Editing an antibody Fv against Pyrococcus furiosus PF0123

The target was the UPF0146 protein PF0123: MEALAELIKRKVPNEGLIIEVGVGFYLKVAKKLKEYGFNVVVVDINQEAVKNAIKERIPGFVDDVFNPNLKIYLKARAIYSIRPNPEIMMALLTLAKKVKVPLYIVPLSGDVPPREMKLINYKGISVYVWEP

The starting antibody Fv was: VH: QVQLVQSGAEVKKPGASVKVSCKASGYTFTNYYMHWVRQAPGQGLEWMGRINPDDGNTKYAPRLQDRVTMTRDTSTSTVYMELSSLRSEDTAVYYCARPGEGNGLAYWGQGTTVTVSS VL: DVVMTQSPLSLPVTLGQPASISCKSSQSLEIAGEINVLHWFQQRPGQSPRRLIYKASDRDSGVPDRFSGSGSGTDFTLKISRVEAEDVGVYYCMQSLEYPRTFGQGTRLEIK

The two are predicted to dock like this:
């Protein structure tokens, strides 16, 4: 999964804001992007997930991707999400289009992302990308 | 152990060009942008531009974009900054610098003095 | 371009006393998550700049805890709780919100 951080670093300027939506308790990709020098923010509806990220010195917000606070995404260079369920994938694409920010999704096995997203196979992972 | 080692001092005449090198070690060269910042004697810091060593893409300060060229050689982990049509006001110490956490310039080379005089 | 304005430009300080340096930006440097992309550097006489503080308040590794940064939006402060002789030099703020990167004019700290 850390290959996702490497792909994002290669496709997005090595500077600025990257946002993970639906972070849960898995922080390895966010930490790797932070190590690369990005400003990283995480978003989850679960307050405990956000508290966990903040304890690990990663800023975060409790927010609902189906009714997002768009100010969170101001100046974002990319949004990514790891294994979102299908309803969340559609909400992520709607959000990305609204804020005009590239979207990277690693889907759950067997899930089909929206057809507008382009598949990139990178170092053993399937990443779906939408760009404005 | 990030290290940025720059080429030695240069003395140039007005109208000439100078090419300063910055050799990086202690990290994966292509993972981070390289920035150039200069400082005229007794003056503050002026950002000149940056290069992405992975693909060679550049962004330059508008004041300098007609005269500055940044390149890299991934086989030697080295970036270059070339400034052409030199003027006396280009006399400065030139620094390469790499971003770190927070995207501020965390690591700096030792500086290269460029003197432009007739 | 984001204009960065420092004050004072010259700061004589008695050894062991506190020092405070202001940096103001022409635009807010706050991005999502209340991240302020404002950084502080120290340049000792004859040396390269050294980053002290990043993202307004995060101290770099190896920087003494007598250095602290605060502020948000357009107004930022670097404080030295007890000035030591080794603190002599010029201090700069820099924004990383957009290109070109821009620095404040510098604050020269001297021991009086």
């Amino acid at each position: 999964m850390e290959a996702l951080a490497e792909l994002i670093k290669r496709k997005v300027p090595n500077e600025g804001l990257i946002i993970e939506v639906g972070v849960g308790f898995y922080l390895k990709v966010a930490k790797k992007l932070k190590e690369y020098g990005f400003n990283v923010v995480v978003v989850d509806i679960n307050q405990e997930a956000v508290k966990n990220a903040i304890k690990e010195r990663i800023p975060g917000f409790v927010d609902d991707v189906f009714n997002p606070n768009l100010k969170i995404y101001l100046k974002a260079r990319a949004i990514y999400s790891i294994r979102p369920n299908p309803e969340i994938m559609m909400a992520l694409l709607t959000l990305a289009k609204k804020v005009k920010v590239p979207l990277y999704i690693v889907p759950l096995s067997g899930d089909v992302p929206p057809r507008e997203m382009k598949l990139i196979n990178y170092k053993g992972i399937s990443v779906y990308v939408w760009e404005p | 152990q990030v290290q940025l080692v720059q080429s030695g001092a240069e003395v140039k005449k007005p109208g000439a060009s100078v090419k300063v090198s910055c050799k990086a070690s202690g990290y994966t060269f292509t993972n981070y942008y390289m920035h150039w910042v200069r400082q005229a004697p007794g003056q503050g810091l002026e950002w000149m531009g940056r290069i992405n060593p992975d693909d060679g893409n550049t962004k330059y300060a508008p004041r300098l974009q007609d005269r500055v060229t940044m390149t890299r050689d991934t086989s030697t982990s080295t970036v270059y900054m070339e400034l052409s049509s030199l003027r006396s006001e280009d006399t400065a110490v030139y620094y390469c610098a790499r971003p770190g956490e927070g995207n501020g310039l965390a690591y700096w080379g030792q500086g290269t003095t460029v003197t432009v005089s007739s | 371009d984001v204009v960065m304005t420092q004050s004072p430009l010259s700061l004589p300080v008695t050894l062991g006393q506190p020092a405070s340096i202001s940096c103001k930006s022409s635009q807010s440097l706050e991005i999502a998550g209340e991240i302020n992309v404002l950084h502080w550097f120290q340049q000792r006489p004859g040396q390269s700049p050294r980053r002290l503080i990043y993202k307004a308040s995060d101290r770099d590794s190896g920087v003494p805890d007598r250095f602290s940064g605060s502020g948000s939006g357009t107004d930022f402060t670097l404080k030295i709780s007890r000035v030591e002789a080794e603190d002599v030099g010029v201090y700069y703020c820099m924004q990383s919100l957009e290109y070109p990167r821009t620095f404040g004019q510098g604050t020269r700290l001297e021991i009086k």

The site combined helical target residues (Lys9, Arg10 and Lys34 to Tyr36), the Pro13 to Glu15 loop, and a partly hydrophobic surface around Leu17, Asn39, Pro59 and Lys75. The heavy chain covered the helices, light CDR1 lay across the Leu17 surface, and both chains reached Glu15. Residues labelled heavy or light belong to the antibody and are numbered sequentially along each chain, while all others belong to the target.

Every structure and binding effect described here was predicted by computer, not measured. Each design was built on and compared with the baseline, meaning the best design up to that point.

Light Gly33→Leu + light Tyr99→Phe was predicted to be neutral, and the baseline stayed. The leucine reached target Phe61, where glycine had made no lasting contact. Removing the tyrosine hydroxyl cost a hydrogen bond to target Glu15, which picked up a salt bridge with heavy Arg50. These gains and losses may have cancelled.

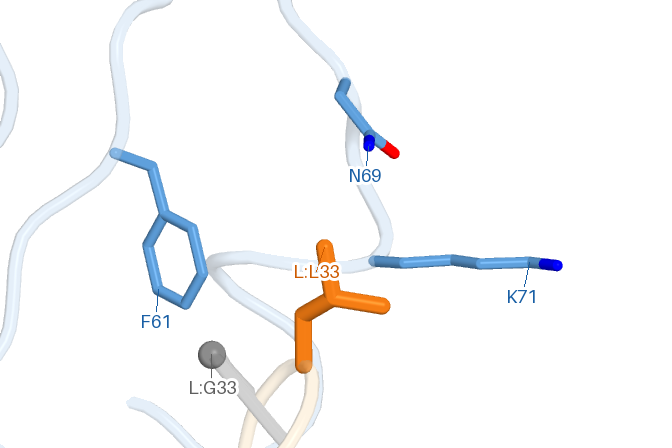
Light Gly33→Leu near target Phe61, Asn69 and Lys71, with the old binder laid onto the new pose, the old side chain gray, the new one orange and target residues blue. Only one of the repeated predictions is pictured each time, with dashes for its possible hydrogen bonds; the text goes by what most predictions agree on, which may be fewer bonds.

Heavy Asn103→Pro + light Gly33→Leu also came out neutral in the prediction and was not kept. Proline lay against target Asn39, whereas asparagine had touched Glu15, and the leucine again found Phe61. Target Glu35 lost its backbone hydrogen bond with heavy Tyr32 and gained a bond to heavy Asn31, so the contacts shifted without net benefit.

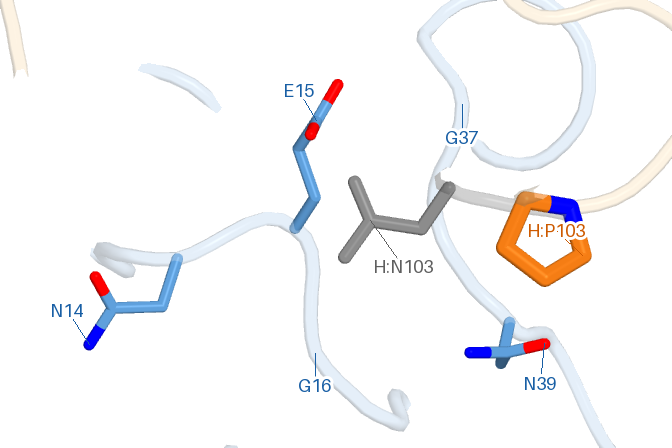
Heavy Asn103→Pro with target Glu15, Gly37 and Asn39.

Heavy Gly100→His + light Ala32→Phe was predicted to be strongly deleterious and was discarded. The glycine had made no persistent contact, while the alanine had sat against target Leu17 and Ile72. The edited antibody could not be placed reliably, so its contacts offered no explanation. Crowding by either larger side chain was one possibility.

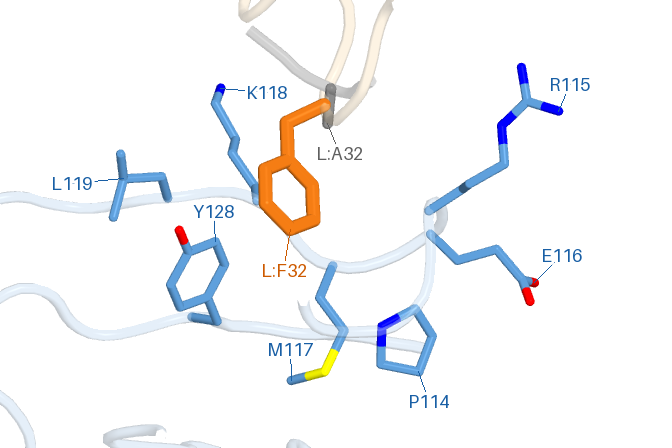
Light Ala32→Phe with target Pro114 to Leu119 and Tyr128, the old binder overlaid on the new pose.

For heavy Glu101→His + light Glu34→Met, the predicted effect was deleterious, leaving the baseline unchanged. Histidine still touched target Lys34 but lacked glutamate's salt bridge to it. Methionine covered target Pro59 and Phe61, where glutamate had only grazed Phe61, and light Ile31 lost contact with Lys75. The missing charge pair may have outweighed the added packing.

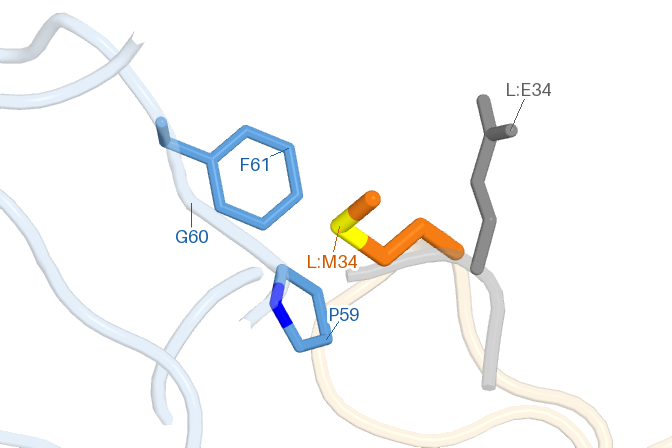
Light Glu34→Met beside target Pro59, Gly60 and Phe61.

Heavy Asn31→Trp + heavy Tyr32→Gly was predicted to be beneficial and became the baseline. Tryptophan kept asparagine's contact with target Tyr36 and extended to Lys32. Glycine gave up tyrosine's hydrogen bond to the Glu35 backbone and most of its contact with Tyr36. Either the broad indole or the removal of the neighbouring ring could have improved the fit against this helix.

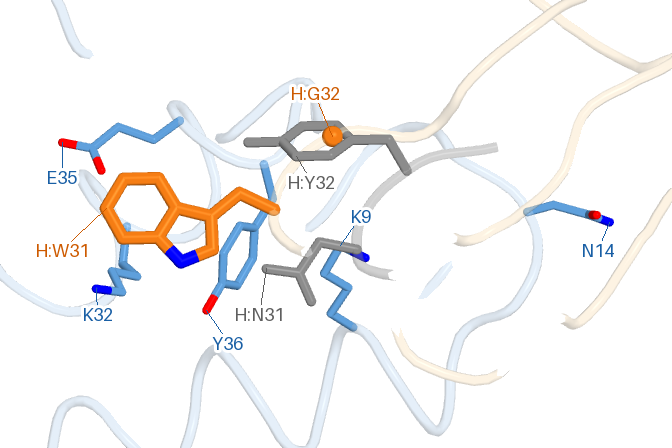
Heavy Asn31→Trp + heavy Tyr32→Gly with target Lys32, Glu35 and Tyr36.

Heavy Trp31→Ala + light Ala32→Asp had a strongly deleterious predicted effect and was dropped. The old residues had touched target Lys32 and Tyr36, and Leu17, respectively, but no trustworthy pose emerged for the new ones. Placing a carboxylate against leucine might have been costly, as might losing the indole.

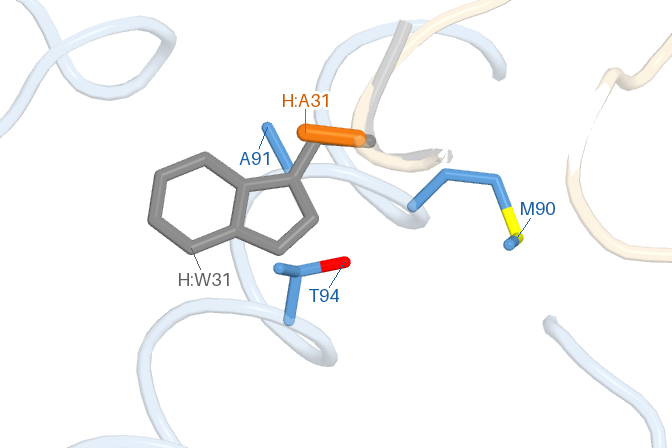
Heavy Trp31→Ala with target Met90, Ala91 and Thr94, the old binder overlaid on the new pose.

Heavy Asn57→Met + heavy Asn103→Tyr was likewise rejected, its predicted effect being strongly deleterious. Heavy position 57 had no stable target contact before or after. Heavy Asn103 had hydrogen bonded to the Gly37 backbone, whereas tyrosine spread over Lys34 and Gly37 to Asn39 and bonded to the Phe38 backbone. Meanwhile heavy Thr30 and heavy Tyr33 lost hydrogen bonds to Lys9 and Pro13, suggesting that the bulky ring disturbed the seating of heavy CDR1.

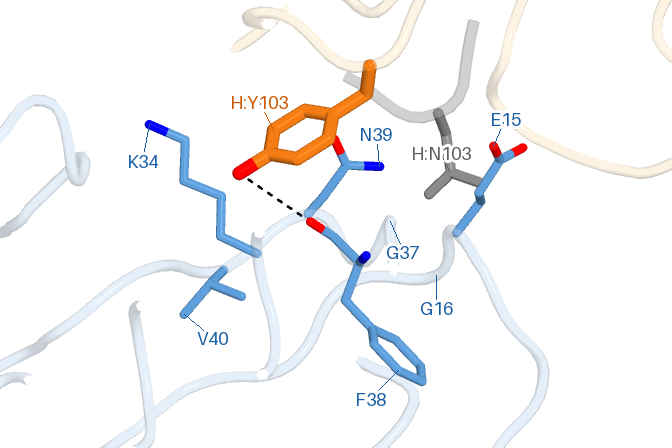
Heavy Asn103→Tyr among target Lys34, Gly37, Phe38 and Asn39.

Light Glu34→Met + light Ile35→Met was predicted to be probably deleterious and was not carried forward. The first methionine added target Pro59 to an existing Phe61 contact, and the second added Asn39 and Val41 to an existing Pro59 contact. Around the Glu15 loop, however, contacts with Pro13 and Asn14 were lost, and the Glu15 salt bridge passed from light Arg101 to heavy Arg50. That rearrangement may have offset the wider hydrophobic coverage.

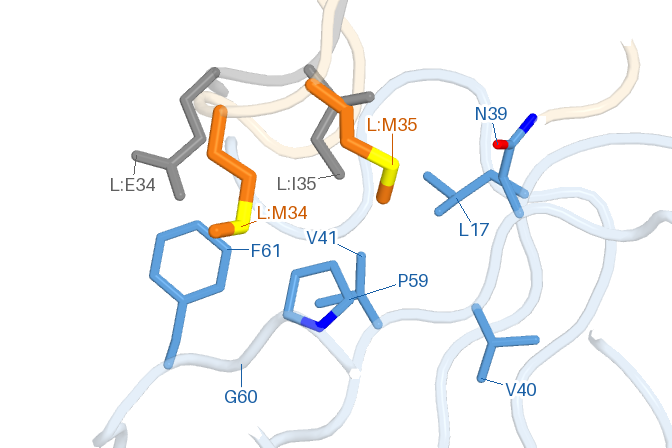
Light Glu34→Met + light Ile35→Met with target Asn39, Val41, Pro59 and Phe61.

Heavy Tyr33→Phe + light Tyr99→Phe, predicted to be slightly beneficial, gave a new baseline. Heavy Phe33 lost tyrosine's hydrogen bonds to the Val12 and Pro13 backbone but contacted Lys9 and Phe38 as well as Glu15, a setting that plausibly suited a less polar ring. Light Phe99 stayed against Asn14 without bonding to Glu15, whose salt bridge moved to heavy Arg50. Light Glu98 also paired with target Arg77.

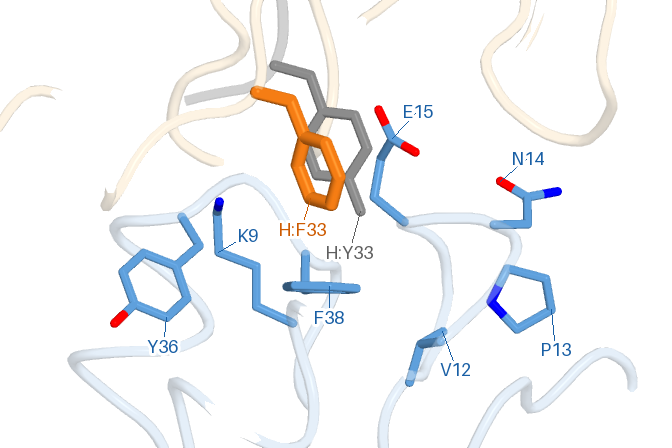
Heavy Tyr33→Phe with target Lys9, Val12, Pro13, Glu15 and Phe38.

With light Ile31→Gln + light Arg101→Lys, the prediction was strongly deleterious, and the baseline held. Glutamine retained isoleucine's contacts with target Leu17 and Lys75 and replaced packing against Asn39 with a hydrogen bond. Arginine had only brushed Asn14 and Glu15, and lysine only brushed Glu15, but the heavy Arg50 salt bridge disappeared. That loss, or a polar amide beside Leu17, could have been responsible.

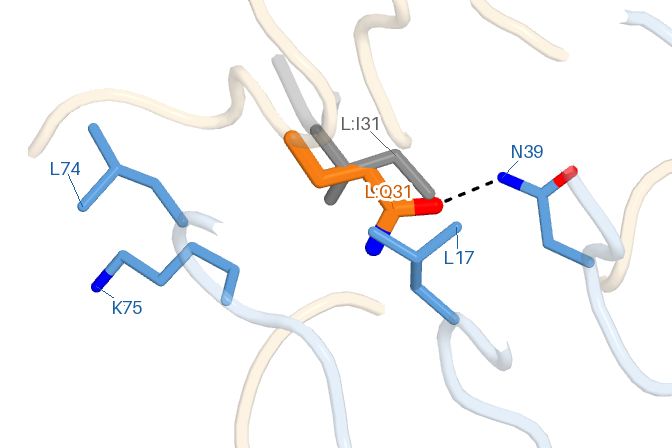
Light Ile31→Gln with target Leu17, Asn39 and Lys75.

Heavy Trp31→Asn + heavy Asn103→Pro was predicted to be strongly beneficial and took over as the baseline. The restored asparagine kept target Tyr36 but let go of Lys32 and Glu35. Proline traded hydrogen bonds with the Glu15 and Gly37 backbones for contact with Asn39, while heavy Pro99 settled against Gly37. Proline may have stiffened heavy CDR3 in a useful shape. Since it had earlier been part of a neutral pair, any such benefit seemed to depend on the accompanying residues.

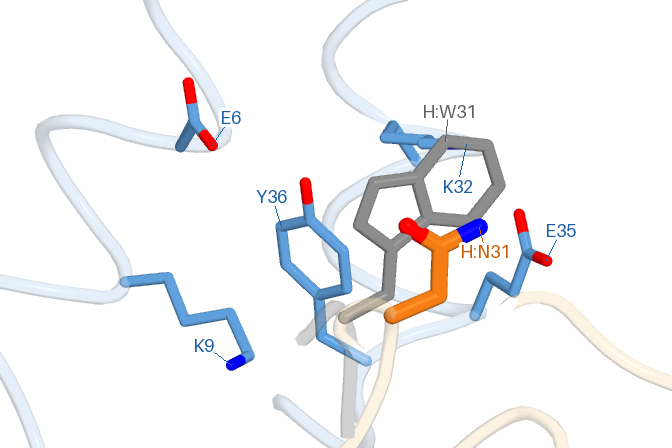
Heavy Trp31→Asn with target Lys32, Glu35 and Tyr36.

Heavy Gly32→Tyr + light Glu34→Tyr was set aside after a strongly deleterious prediction. Glycine had only skimmed target Lys9 and Tyr36, whereas heavy Tyr32 pressed against Glu35. Light Tyr34 simply kept glutamate's contact with Phe61. Heavy Pro99 left Gly37 and light Ile35 left Pro59, consistent with added bulk shifting the antibody.

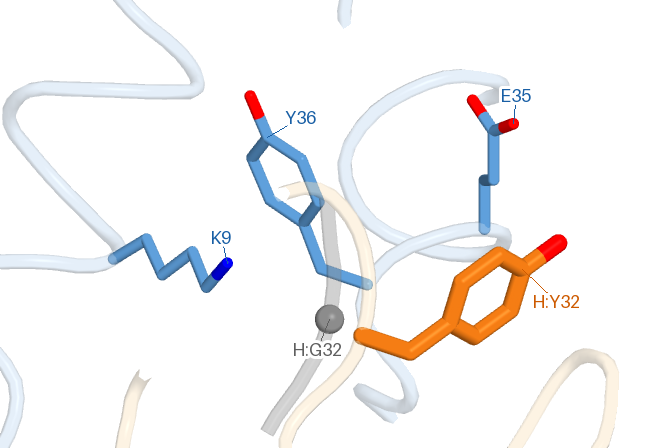
Heavy Gly32→Tyr with target Lys9, Glu35 and Tyr36.

Heavy Gly32→Trp + light Phe99→Leu was also predicted to be strongly deleterious and was not retained. Tryptophan met target Glu35 as tyrosine had, and leucine touched Glu15 where phenylalanine had touched Asn14. Heavy Phe33 lost Glu15 and Phe38, and heavy His35 lost its hydrogen bond to Glu15. A large ring at heavy position 32 again appeared to unsettle its neighbours.

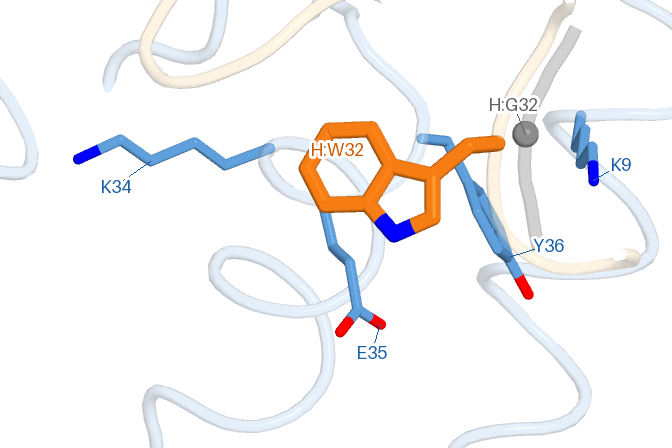
Heavy Gly32→Trp with target Lys34, Glu35 and Tyr36.

Light Ile31→Met + light Phe99→Leu had a slightly beneficial predicted effect and was kept. Methionine held target Leu17 but not isoleucine's contacts with Asn39 and Lys75, and leucine took phenylalanine's place against Asn14. Heavy Phe33 gained Asn14 and heavy Pro99 gained Glu15, while the heavy Arg50 salt bridge was lost, so the contacts did not clearly explain the gain. Leucine's acceptance here pointed to the tryptophan as the likelier problem in the preceding design.

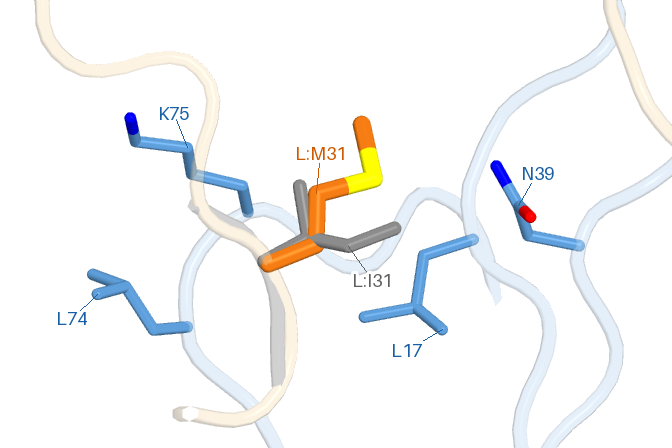
Light Ile31→Met with target Leu17, Asn39 and Lys75.

That design was the best overall, with a confidently modelled interface and predicted binding far better than the start. It carried heavy Tyr32→Gly + heavy Tyr33→Phe + heavy Asn103→Pro + light Ile31→Met + light Tyr99→Leu.

Its sequence was: VH: QVQLVQSGAEVKKPGASVKVSCKASGYTFTNGFMHWVRQAPGQGLEWMGRINPDDGNTKYAPRLQDRVTMTRDTSTSTVYMELSSLRSEDTAVYYCARPGEGPGLAYWGQGTTVTVSS VL: DVVMTQSPLSLPVTLGQPASISCKSSQSLEMAGEINVLHWFQQRPGQSPRRLIYKASDRDSGVPDRFSGSGSGTDFTLKISRVEAEDVGVYYCMQSLELPRTFGQGTRLEIK

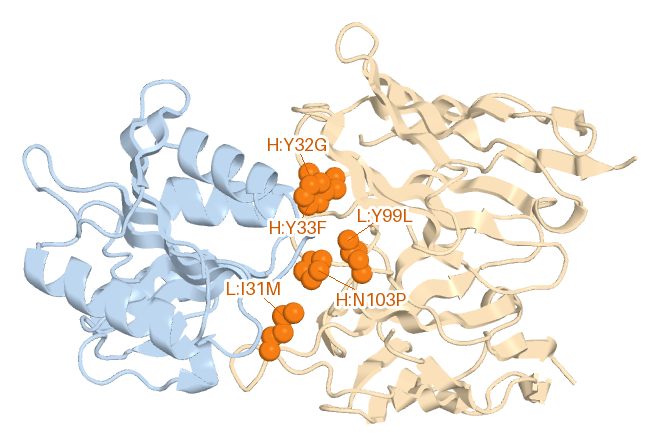
The final complex, with the target pale blue, the binder pale orange and side chains that differ from the start as orange spheres.

For this target, the predictions favored an aromatic ring at heavy 33 between Lys9, Glu15 and Phe38, with glycine beside it at heavy 32 and proline at heavy 103 against Asn39. On the light chain they favored nonpolar residues over Leu17, namely methionine or isoleucine at light 31 and a small alanine at light 32, while light 99 needed no hydroxyl. The best model also kept complementary charges, pairing heavy Asp54 with Arg10, heavy Glu101 with Lys34 and light Arg101 with Glu15.

The predictions disfavored designs that introduced large rings at heavy 32, 100 or 103, bulk or charge at light 32, or glutamine at light 31, and the design that removed the acid at heavy 101. Extra packing around Pro59 and Phe61 brought no predicted gain. Because all edits came in pairs, these single-position preferences remained inferences.